Engineer: The target is a bacterial GIY-YIG domain-containing protein: MVSRASEASRGPPHIVYYVYILQCSDTSFYVGSTTNLEDRVLAHNAGRGSAYTSKRRPVRLMYMEHFETEAEAVKRERQLKRWSAEKKRSLISGDIQTLKRLSKRYRD

The starting nanobody, numbered sequentially along its chain, is: QVQLQESGGGLVQAGGSLRLSCAASGRISITILIGWFRQAPGKEREFVAAVRWLSDVTYNADSVKGRFTISRDNAKNTVSLQMNSLKPEDTAVYYCAALDRRGSSGEPTDYWGQGTQVTVSS

Predicted starting complex, target first:
């Protein structure tokens, strides 16, 4: 549960901040952040996302994390941008392994 | 936060086909993977197939490769499982499931539908 000491969240809806990884057509990875992931992926594939991805279309969304604050997302984005392709692949594979393990949690 | 509702189950003869659908609602923008599991009587629940949300990346269990195809429709917020060349061993309750991955601060959260029965007769 996320709680804020001076909560004013009863007003407008909470904004969700995403940090994401795209795999480009040349198999390289692009890291970005956004508040509207679907629109952002469409923009990348339309050539309006970044100079890097526009030359390497189509791109595929491979990984995402979401955050309640922009500061958390910006920090994570910076971190992931510094990671090697190999470390990014490890994040991507971890999601499917987590999902597969859920079947084992329903024992007993 | 996320609700999943399966449909499309039923009785079908061996060799036949069936298409399951999973309708997702609520805060679906927080989910990263959505897919299917199944549980036959007296057996453990097993993974069947999954697709990344907002992506065309899919995964299939070896036991269903070449026979089952998972797909998604973002406009309808649905995920479908096309099941071809069905065998009696595919008989099970099929569950739709979704995975939420909060950033570095959270543990993953899973959401499950109520299940839909698929029965394959010989």
């Amino acid at each position: 549960m996320v709680s804020r000491a001076s909560e004013a969240s009863r007003g407008p809806p909470h904004i969700v901040y995403y940090v994401y990884i795209l795999q480009c057509s040349d198999t390289s990875f692009y890291v970005g952040s956004t508040t509207n992931l679907e629109d952002r992926v469409l923009a990348h594939n339309a050539g309006r996302g970044s100079a890097y991805t526009s030359k390497r279309r189509p791109v595929r969304l491979m990984y995402m994390e979401h955050f309640e604050t922009e500061a958390e997302a910006v920090k994570r984005e910076r971190q992931l941008k510094r990671w090697s392709a190999e470390k990014k692949r490890s994040l991507i594979s971890g999601d499917i392994q987590t999902l597969k393990r859920l079947s084992k949690r329903y024992r007993d | 936060q996320v609700q999943l509702q399966e449909s499309g189950g039923g009785l079908v003869q061996a060799g036949g086909s069936l298409r399951l659908s999973c309708a997702a609602s609520g805060r679906i923008s927080i989910t990263i993977l959505i897919g299917w599991f199944r549980q036959a009587p007296g057996k453990e629940r097993e993974f069947v197939a999954a697709v990344r949300w907002l992506s065309d990346v899919t995964y299939n269990a070896d036991s269903v490769k070449g026979r089952f195809t998972i797909s998604r429709d973002n406009a309808k917020n649905t995920v479908s499982l096309q099941m071809n060349s069905l065998k009696p061993e595919d008989t099970a309750v099929y569950y739709c499931a979704a995975l939420d991955r909060r950033g570095s601060s959270g543990e993953p959260t899973d959401y499950w539908g109520q299940g839909t029965q698929v029965t394959v007769s010989s």

Analyst: All structures and outcomes here are computed predictions, not laboratory measurements.

Engineer: How does Leu33 to Asn, together with Gly103 to Asp, alter the interaction?

Analyst: The predicted interaction is diminished. In CDR1, Leu33 lies against target Asp95, Ile96 and Leu99; Asn hydrogen-bonds to Asp95 but gives up Ile96. In CDR3, Asp103 touches target Phe67 but loses glycine's backbone bond to His66. Either mutation could be responsible, and neither is kept.

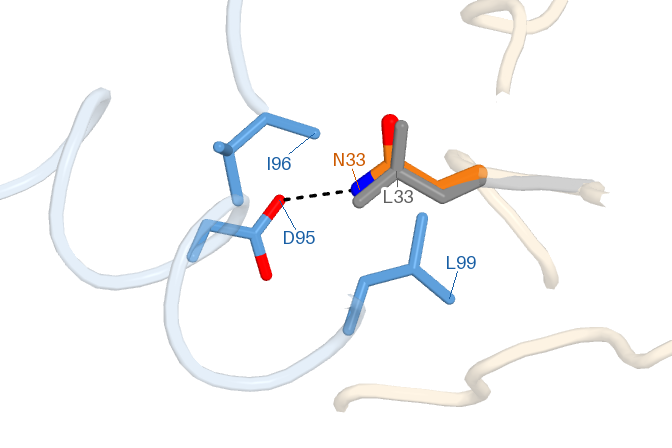
Leu33 to Asn, with the old side chain gray, the new one orange, and target Asp95, Ile96 and Leu99 blue. Throughout, dashed lines are the polar contacts of just the one model drawn; only those that persist from model to model count as bonds in the text.

Engineer: Does the Arg52 to Ile mutant show enhanced affinity over the starting design?

Analyst: Yes, predicted affinity is enhanced, and this becomes the parent. The CDR2 arginine forms a salt bridge with target Asp95 and hydrogen bonds to the backbone of Met62 and Ile92. Isoleucine gives these up and nestles against target Leu61 and Met62, while binder Ile32 gains target Tyr63. This hydrophobic stretch of strand may suit a compact nonpolar group better than a charge that is costly to bury.

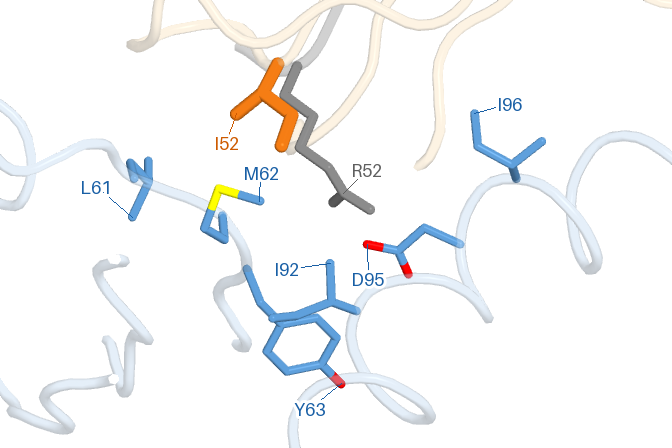
Arg52 to Ile beside target Leu61, Met62, Ile92 and Asp95.

Engineer: Would Ser55 to Gly make the binder better?

Analyst: Probably not; it looks worse. In CDR2, Ser55 rests on target Leu61 and hydrogen-bonds to its backbone, whereas glycine hardly reaches it. Losing the hydroxyl and loosening the loop could both contribute.

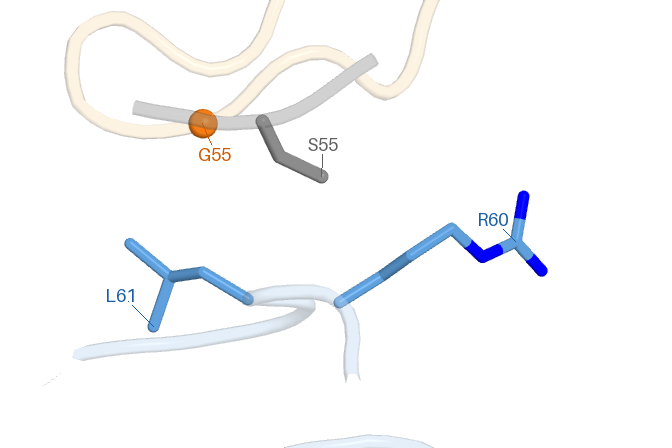
Ser55 to Gly near target Arg60 and Leu61.

Engineer: Would the binder's Leu99 to Gln help or hurt the interaction?

Analyst: It is predicted to hurt badly. This CDR3 leucine presses against target Asp95 and Thr98, while glutamine only grazes that helix. A polar amide seems a poor replacement for close hydrocarbon packing.

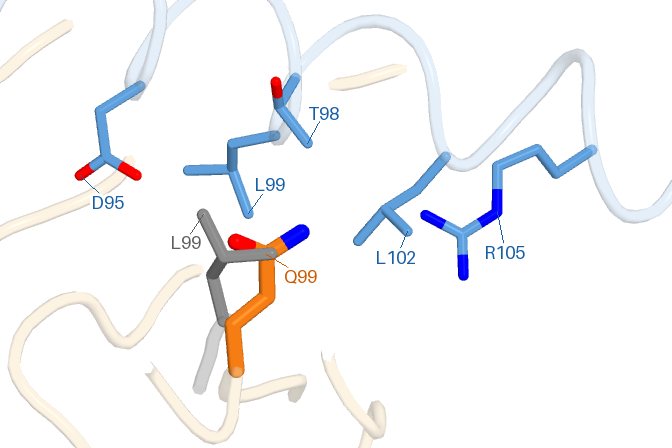
Binder Leu99 to Gln facing target Asp95, Thr98, Leu99 and Leu102.

Engineer: Is the binder improved by Gly103 to Lys with Asp110 to His?

Analyst: It appears not; predicted binding worsens. In CDR3, Lys103 keeps the backbone bond to target His66 and adds contact with Glu65 and Phe67, but brings a positive charge near target Arg76. His110 still touches target Leu102 but loses aspartate's salt bridge to Arg105. Either electrostatic change might account for the decline.

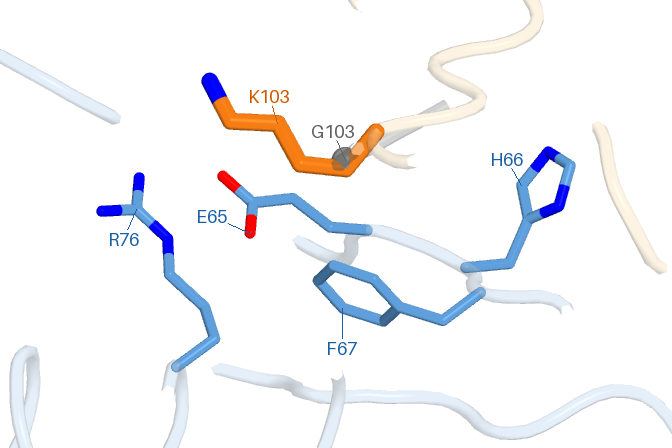
Gly103 to Lys among target Glu65, His66, Phe67 and Arg76.

Engineer: Could Gly103 to Met with Pro108 to Asn give a tighter hold?

Analyst: No, the modelled hold is much looser. Met103 keeps the backbone bond and reaches target Glu65 and Phe67 without adding charge. Further along CDR3, Asn108 loses proline's contact with target Thr98 and finds no lasting partner. That loss may matter, but the two effects cannot be separated.

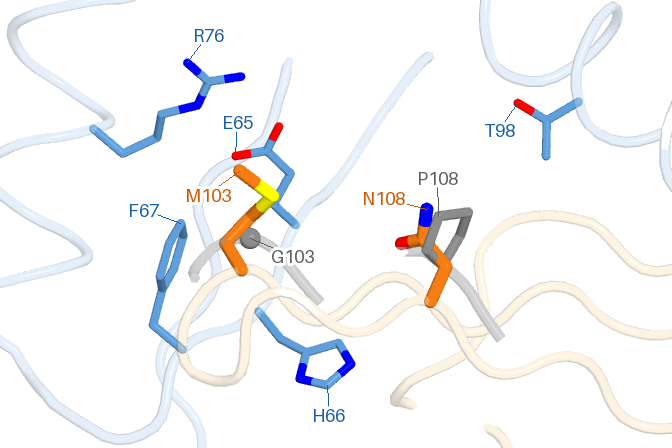
Gly103 to Met and Pro108 to Asn, with target Glu65, His66, Phe67 and Thr98.

Engineer: What does Ile52 to Leu do to the interaction?

Analyst: It weakens the predicted interaction. Isoleucine touches target Leu61 and Met62, while leucine keeps only Met62, and binder Leu54 also loses Leu61. Since the two side chains match in size and are both hydrophobic, shape probably matters here.

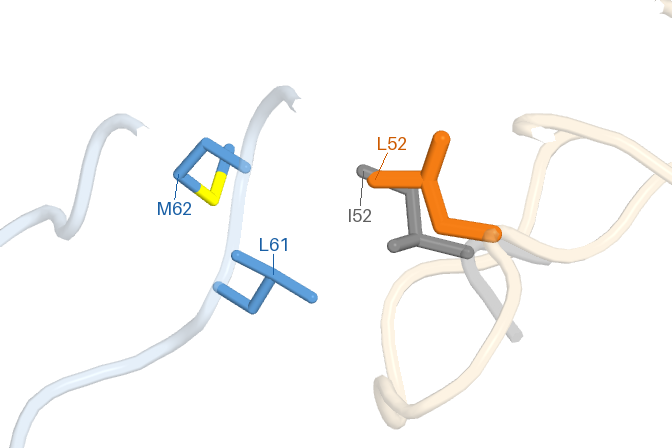
Ile52 to Leu beside target Leu61 and Met62.

Engineer: Does the Leu54 to Phe mutant have higher affinity than the parent?

Analyst: No, computed affinity is comparable, so leucine stays. In CDR2, Leu54 meets target Leu37, Glu38 and Leu61, and phenylalanine retains the latter two. The ring seems to be accommodated without finding anything new.

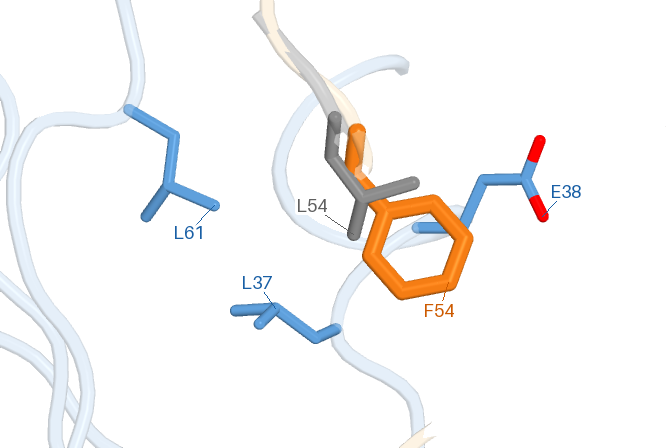
Leu54 to Phe near target Leu37, Glu38 and Leu61.

Engineer: Would Ile30 to Gln make a better binder?

Analyst: Probably not; it looks unchanged, and the parent stands. Both CDR1 side chains lean on target His66, and glutamine also reaches Val16. The position apparently tolerates a polar tip.

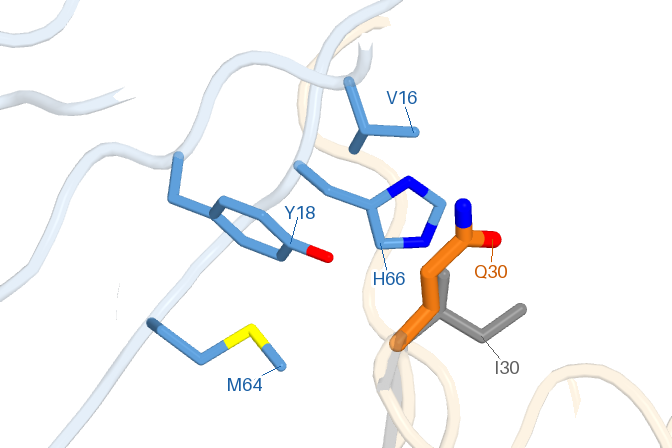
Ile30 to Gln with target Val16, Tyr18, Met64 and His66.

Engineer: Would Ser55 to Asp help or hurt?

Analyst: Hurt, and severely, in the prediction. Aspartate keeps serine's hydrogen bond to the backbone of target Leu61, no longer packs against that residue, and adds a salt bridge to Arg60. These contacts do not explain so large a drop. One possibility is the cost of placing another negative charge beside binder Asp56.

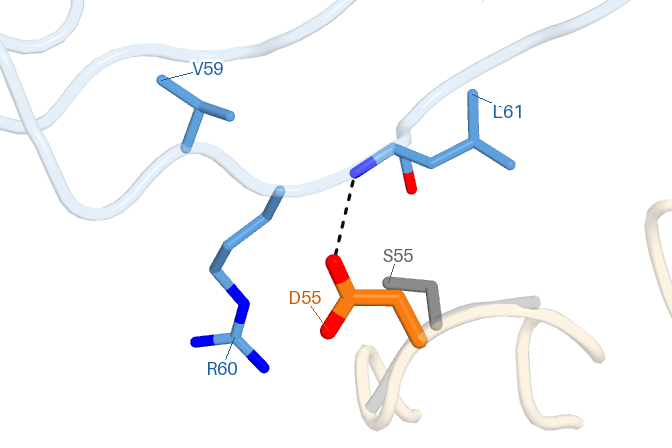
Ser55 to Asp alongside target Val59, Arg60 and Leu61.

Engineer: Is the binder improved by Ile52 to Thr?

Analyst: It appears not; expected binding falls sharply. Threonine branches like isoleucine but is smaller and polar, and it maintains contact with neither target Leu61 nor Met62. CDR1 also loses contacts with target Tyr18 and His66. Branching alone seems insufficient without hydrophobic bulk.

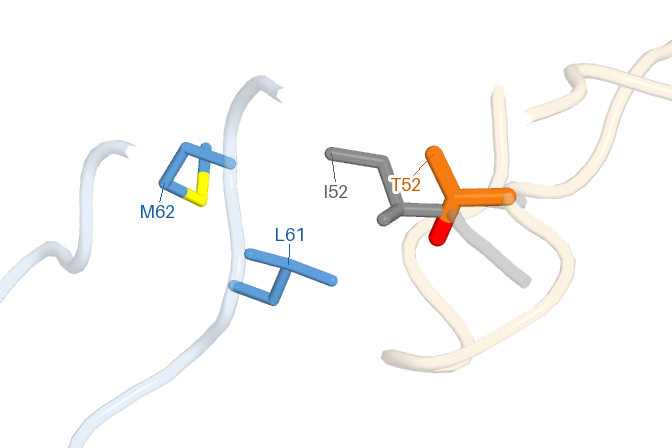
Ile52 to Thr next to target Leu61 and Met62.

Engineer: Could Ser29 to Phe tighten the hold on the target?

Analyst: No, the predicted hold stays similar, and the parent is unchanged. This CDR1 serine hydrogen-bonds to target Tyr18 through both side chain and backbone. Phenylalanine keeps only the backbone bond, suggesting that the hydroxyl is dispensable.

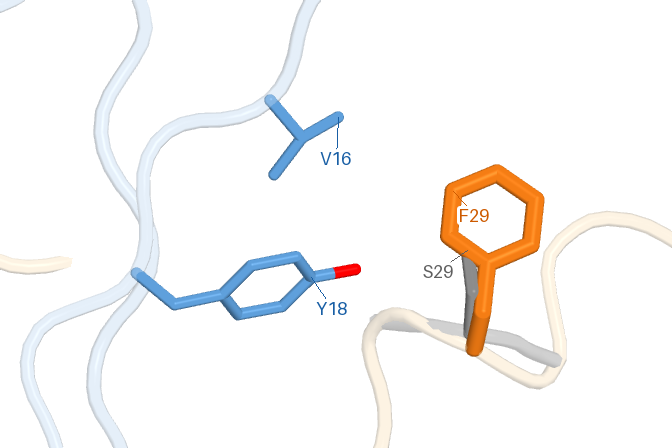
Ser29 to Phe near target Val16 and Tyr18.

Engineer: How does Pro108 to Tyr alter the interaction?

Analyst: The predicted interaction is enhanced, and this mutant becomes the parent, carrying Ile52 along. Proline touches only target Thr98. Tyrosine keeps that contact, lies against target Asp95 and hydrogen-bonds to it. Binder Ile32, Leu33 and Phe37 also gain contacts along that helix, though a few others disappear. A ring tipped with a hydroxyl plausibly suits this spot by offering both packing surface and a donor for the carboxylate.

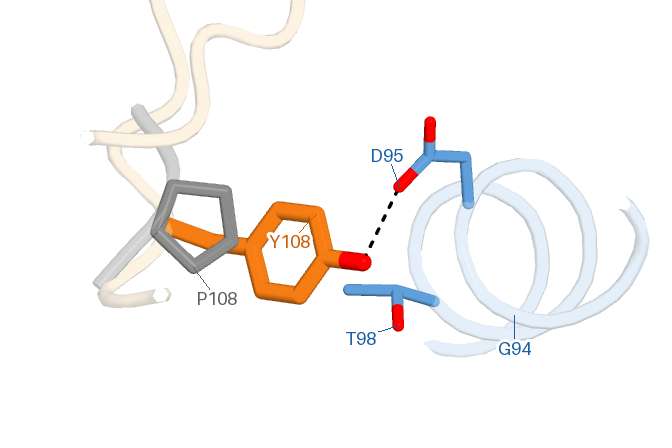
Pro108 to Tyr facing target Gly94, Asp95 and Thr98.

Engineer: Does Ser29 to Phe combined with Thr31 to Leu enhance affinity over this parent?

Analyst: Yes, modelled affinity rises, and both CDR1 mutations are carried forward. Phe29 keeps the backbone bond to target Tyr18 and now rests on Val16. Leu31, like threonine, only brushes target Met64. The added hydrophobic contact may help, but Phe29 alone is neutral in the earlier parent and Leu31 never appears alone, so neither can take the credit.

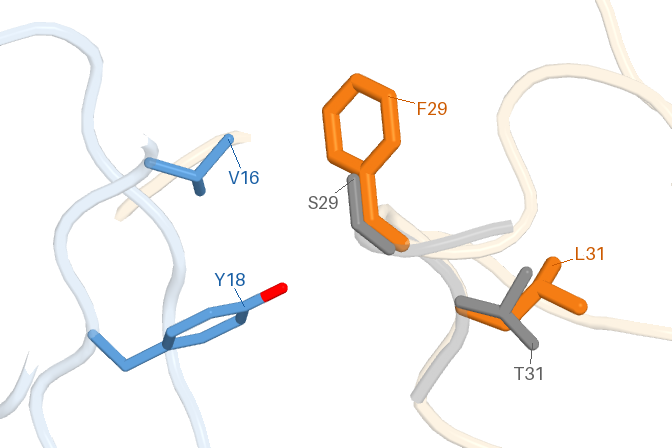
The Ser29 to Phe and Thr31 to Leu mutant, with target Val16 and Tyr18.

Engineer: Would Val57 to Asp make the binder better?

Analyst: Probably not; it looks far worse. In CDR2, Val57 sits against target Arg60 and Met62. Aspartate trades that packing for a salt bridge to Arg60, while binder Asp56 loses its own bonds to that arginine and Ile52 loses target Met62. The new charge seems to displace an existing pairing and disrupt the hydrophobic cluster.

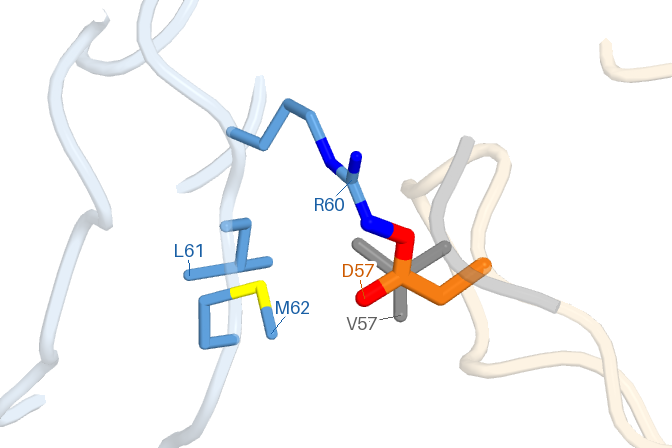
Val57 to Asp beside target Arg60, Leu61 and Met62.

Engineer: Would Ser104 to Gly help or hurt the interaction?

Analyst: Neither, really, by the prediction, so serine stays. This CDR3 residue touches target Arg76, while glycine merely skims Tyr63, Glu65 and Arg76. The serine contact appears to contribute little.

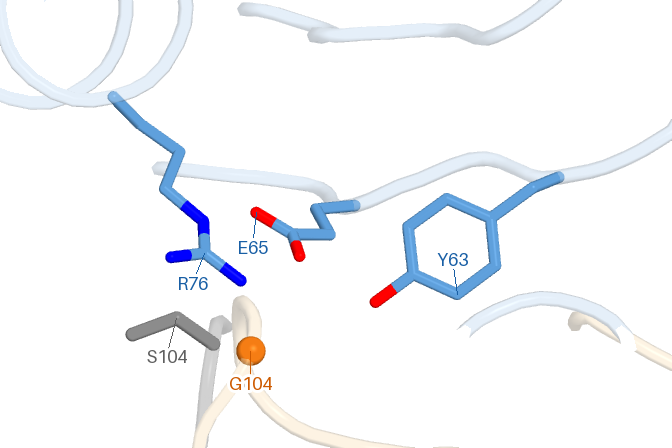
Ser104 to Gly near target Tyr63, Glu65 and Arg76.

Engineer: Does Asp100 to Pro improve the binder?

Analyst: It appears not; computed binding is much weaker. In CDR3, Asp100 hydrogen-bonds to target His66, whereas proline has no stable contact. Binder Tyr108 also loses target Asp95, and binder Ile32 loses target Met64. Proline's constrained backbone may reshape the loop, spreading the damage beyond one bond.

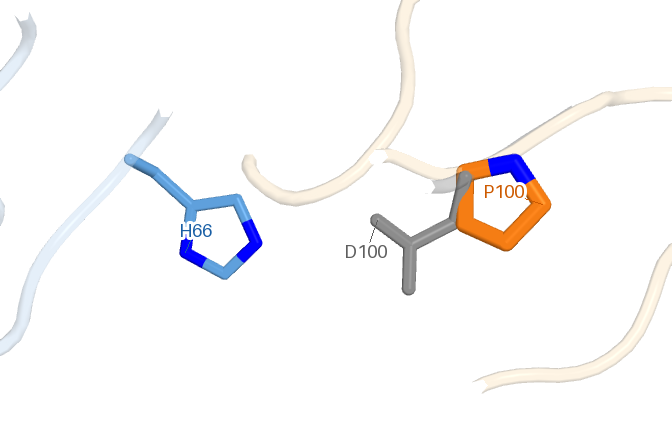
Asp100 to Pro next to target His66.

Engineer: Could Ile52 to Asn give a tighter hold?

Analyst: No, a far looser hold is expected. In this parent, isoleucine fits against target Met62 and Met64. Asparagine makes only glancing contact with Leu61 and Met62. As with threonine, a small polar group seems ill suited to this nonpolar patch.

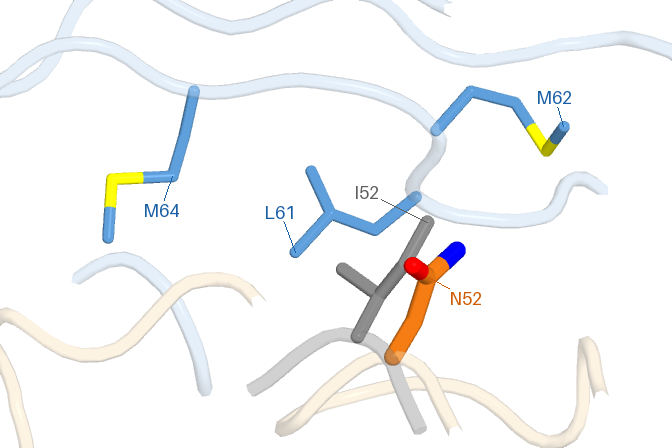
Ile52 to Asn among target Leu61, Met62 and Met64.

Engineer: How does changing Tyr108 back to Pro alter the interaction?

Analyst: The predicted interaction is greatly diminished, so tyrosine stays. Proline retains target Thr98 but loses both the packing and the hydrogen bond at Asp95. The binder shifts, and its framework residues Phe37 and Trp112 lose target Leu102. This agrees with the earlier gain from tyrosine and suggests that it helps seat the binder on the helix.

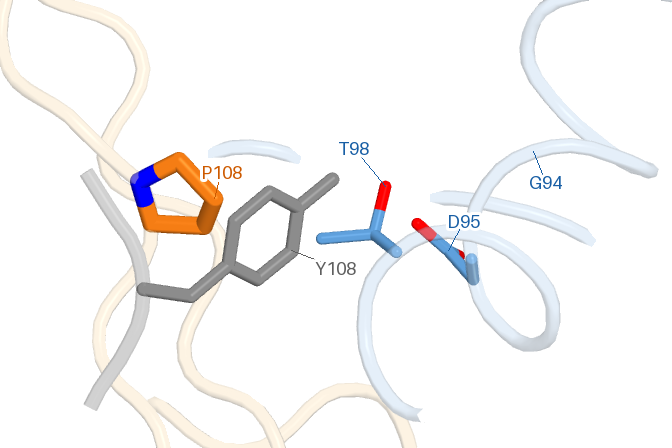
Tyr108 to Pro facing target Gly94, Asp95 and Thr98.

Engineer: Which design is best overall?

Analyst: The one carrying Ser29 to Phe, Thr31 to Leu, Arg52 to Ile and Pro108 to Tyr. It is predicted to be far better than the start, and its interface is modelled with confidence.

Its sequence is: QVQLQESGGGLVQAGGSLRLSCAASGRIFILILIGWFRQAPGKEREFVAAVIWLSDVTYNADSVKGRFTISRDNAKNTVSLQMNSLKPEDTAVYYCAALDRRGSSGEYTDYWGQGTQVTVSS

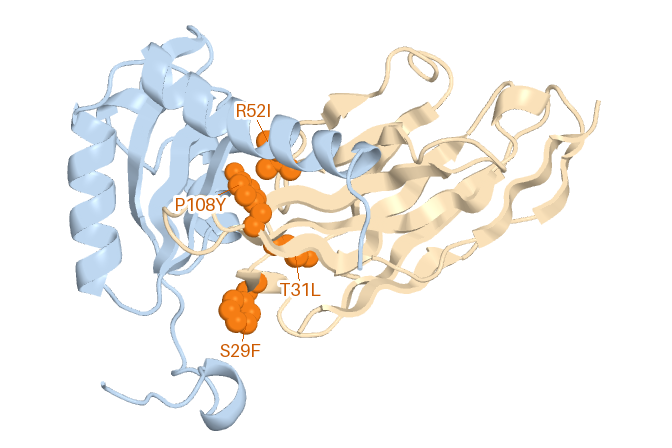
The whole final complex, with the target pale blue, the binder pale orange and the side chains that differ from the start as orange spheres.

Engineer: What does this target want from a binder?

Analyst: The predictions favor close packing on two surfaces, supported by well-placed hydrogen bonds. On the target strand around Met62, binder position 52 prefers isoleucine, apparently for both its shape and its hydrophobicity. Nearby, the binder does best with Val57 for packing and a small, neutral Ser55 bonding to the target backbone, leaving Asp56 to pair with target Arg60. Further along, binder Asp100 supplies a hydrogen bond to target His66.

On the target helix running from Asp95, the predictions favor a nonpolar leucine at binder position 99 and a tyrosine at 108 that both packs and donates a hydrogen bond. In CDR1, they favor Phe29 and Leu31 as a pair. Binder positions 30, 54 and 104 look more forgiving, though each is judged on one substitution.

They disfavor polar residues at binder positions 52 and 99, aspartate at 55 or 57, glycine at 55 and proline at 100 or 108. Every mutant replacing binder Gly103 also fares worse, although each carries a second mutation. A new salt bridge is not enough reason to keep a mutation here, since both mutants that add one to target Arg60 are predicted to bind far more weakly.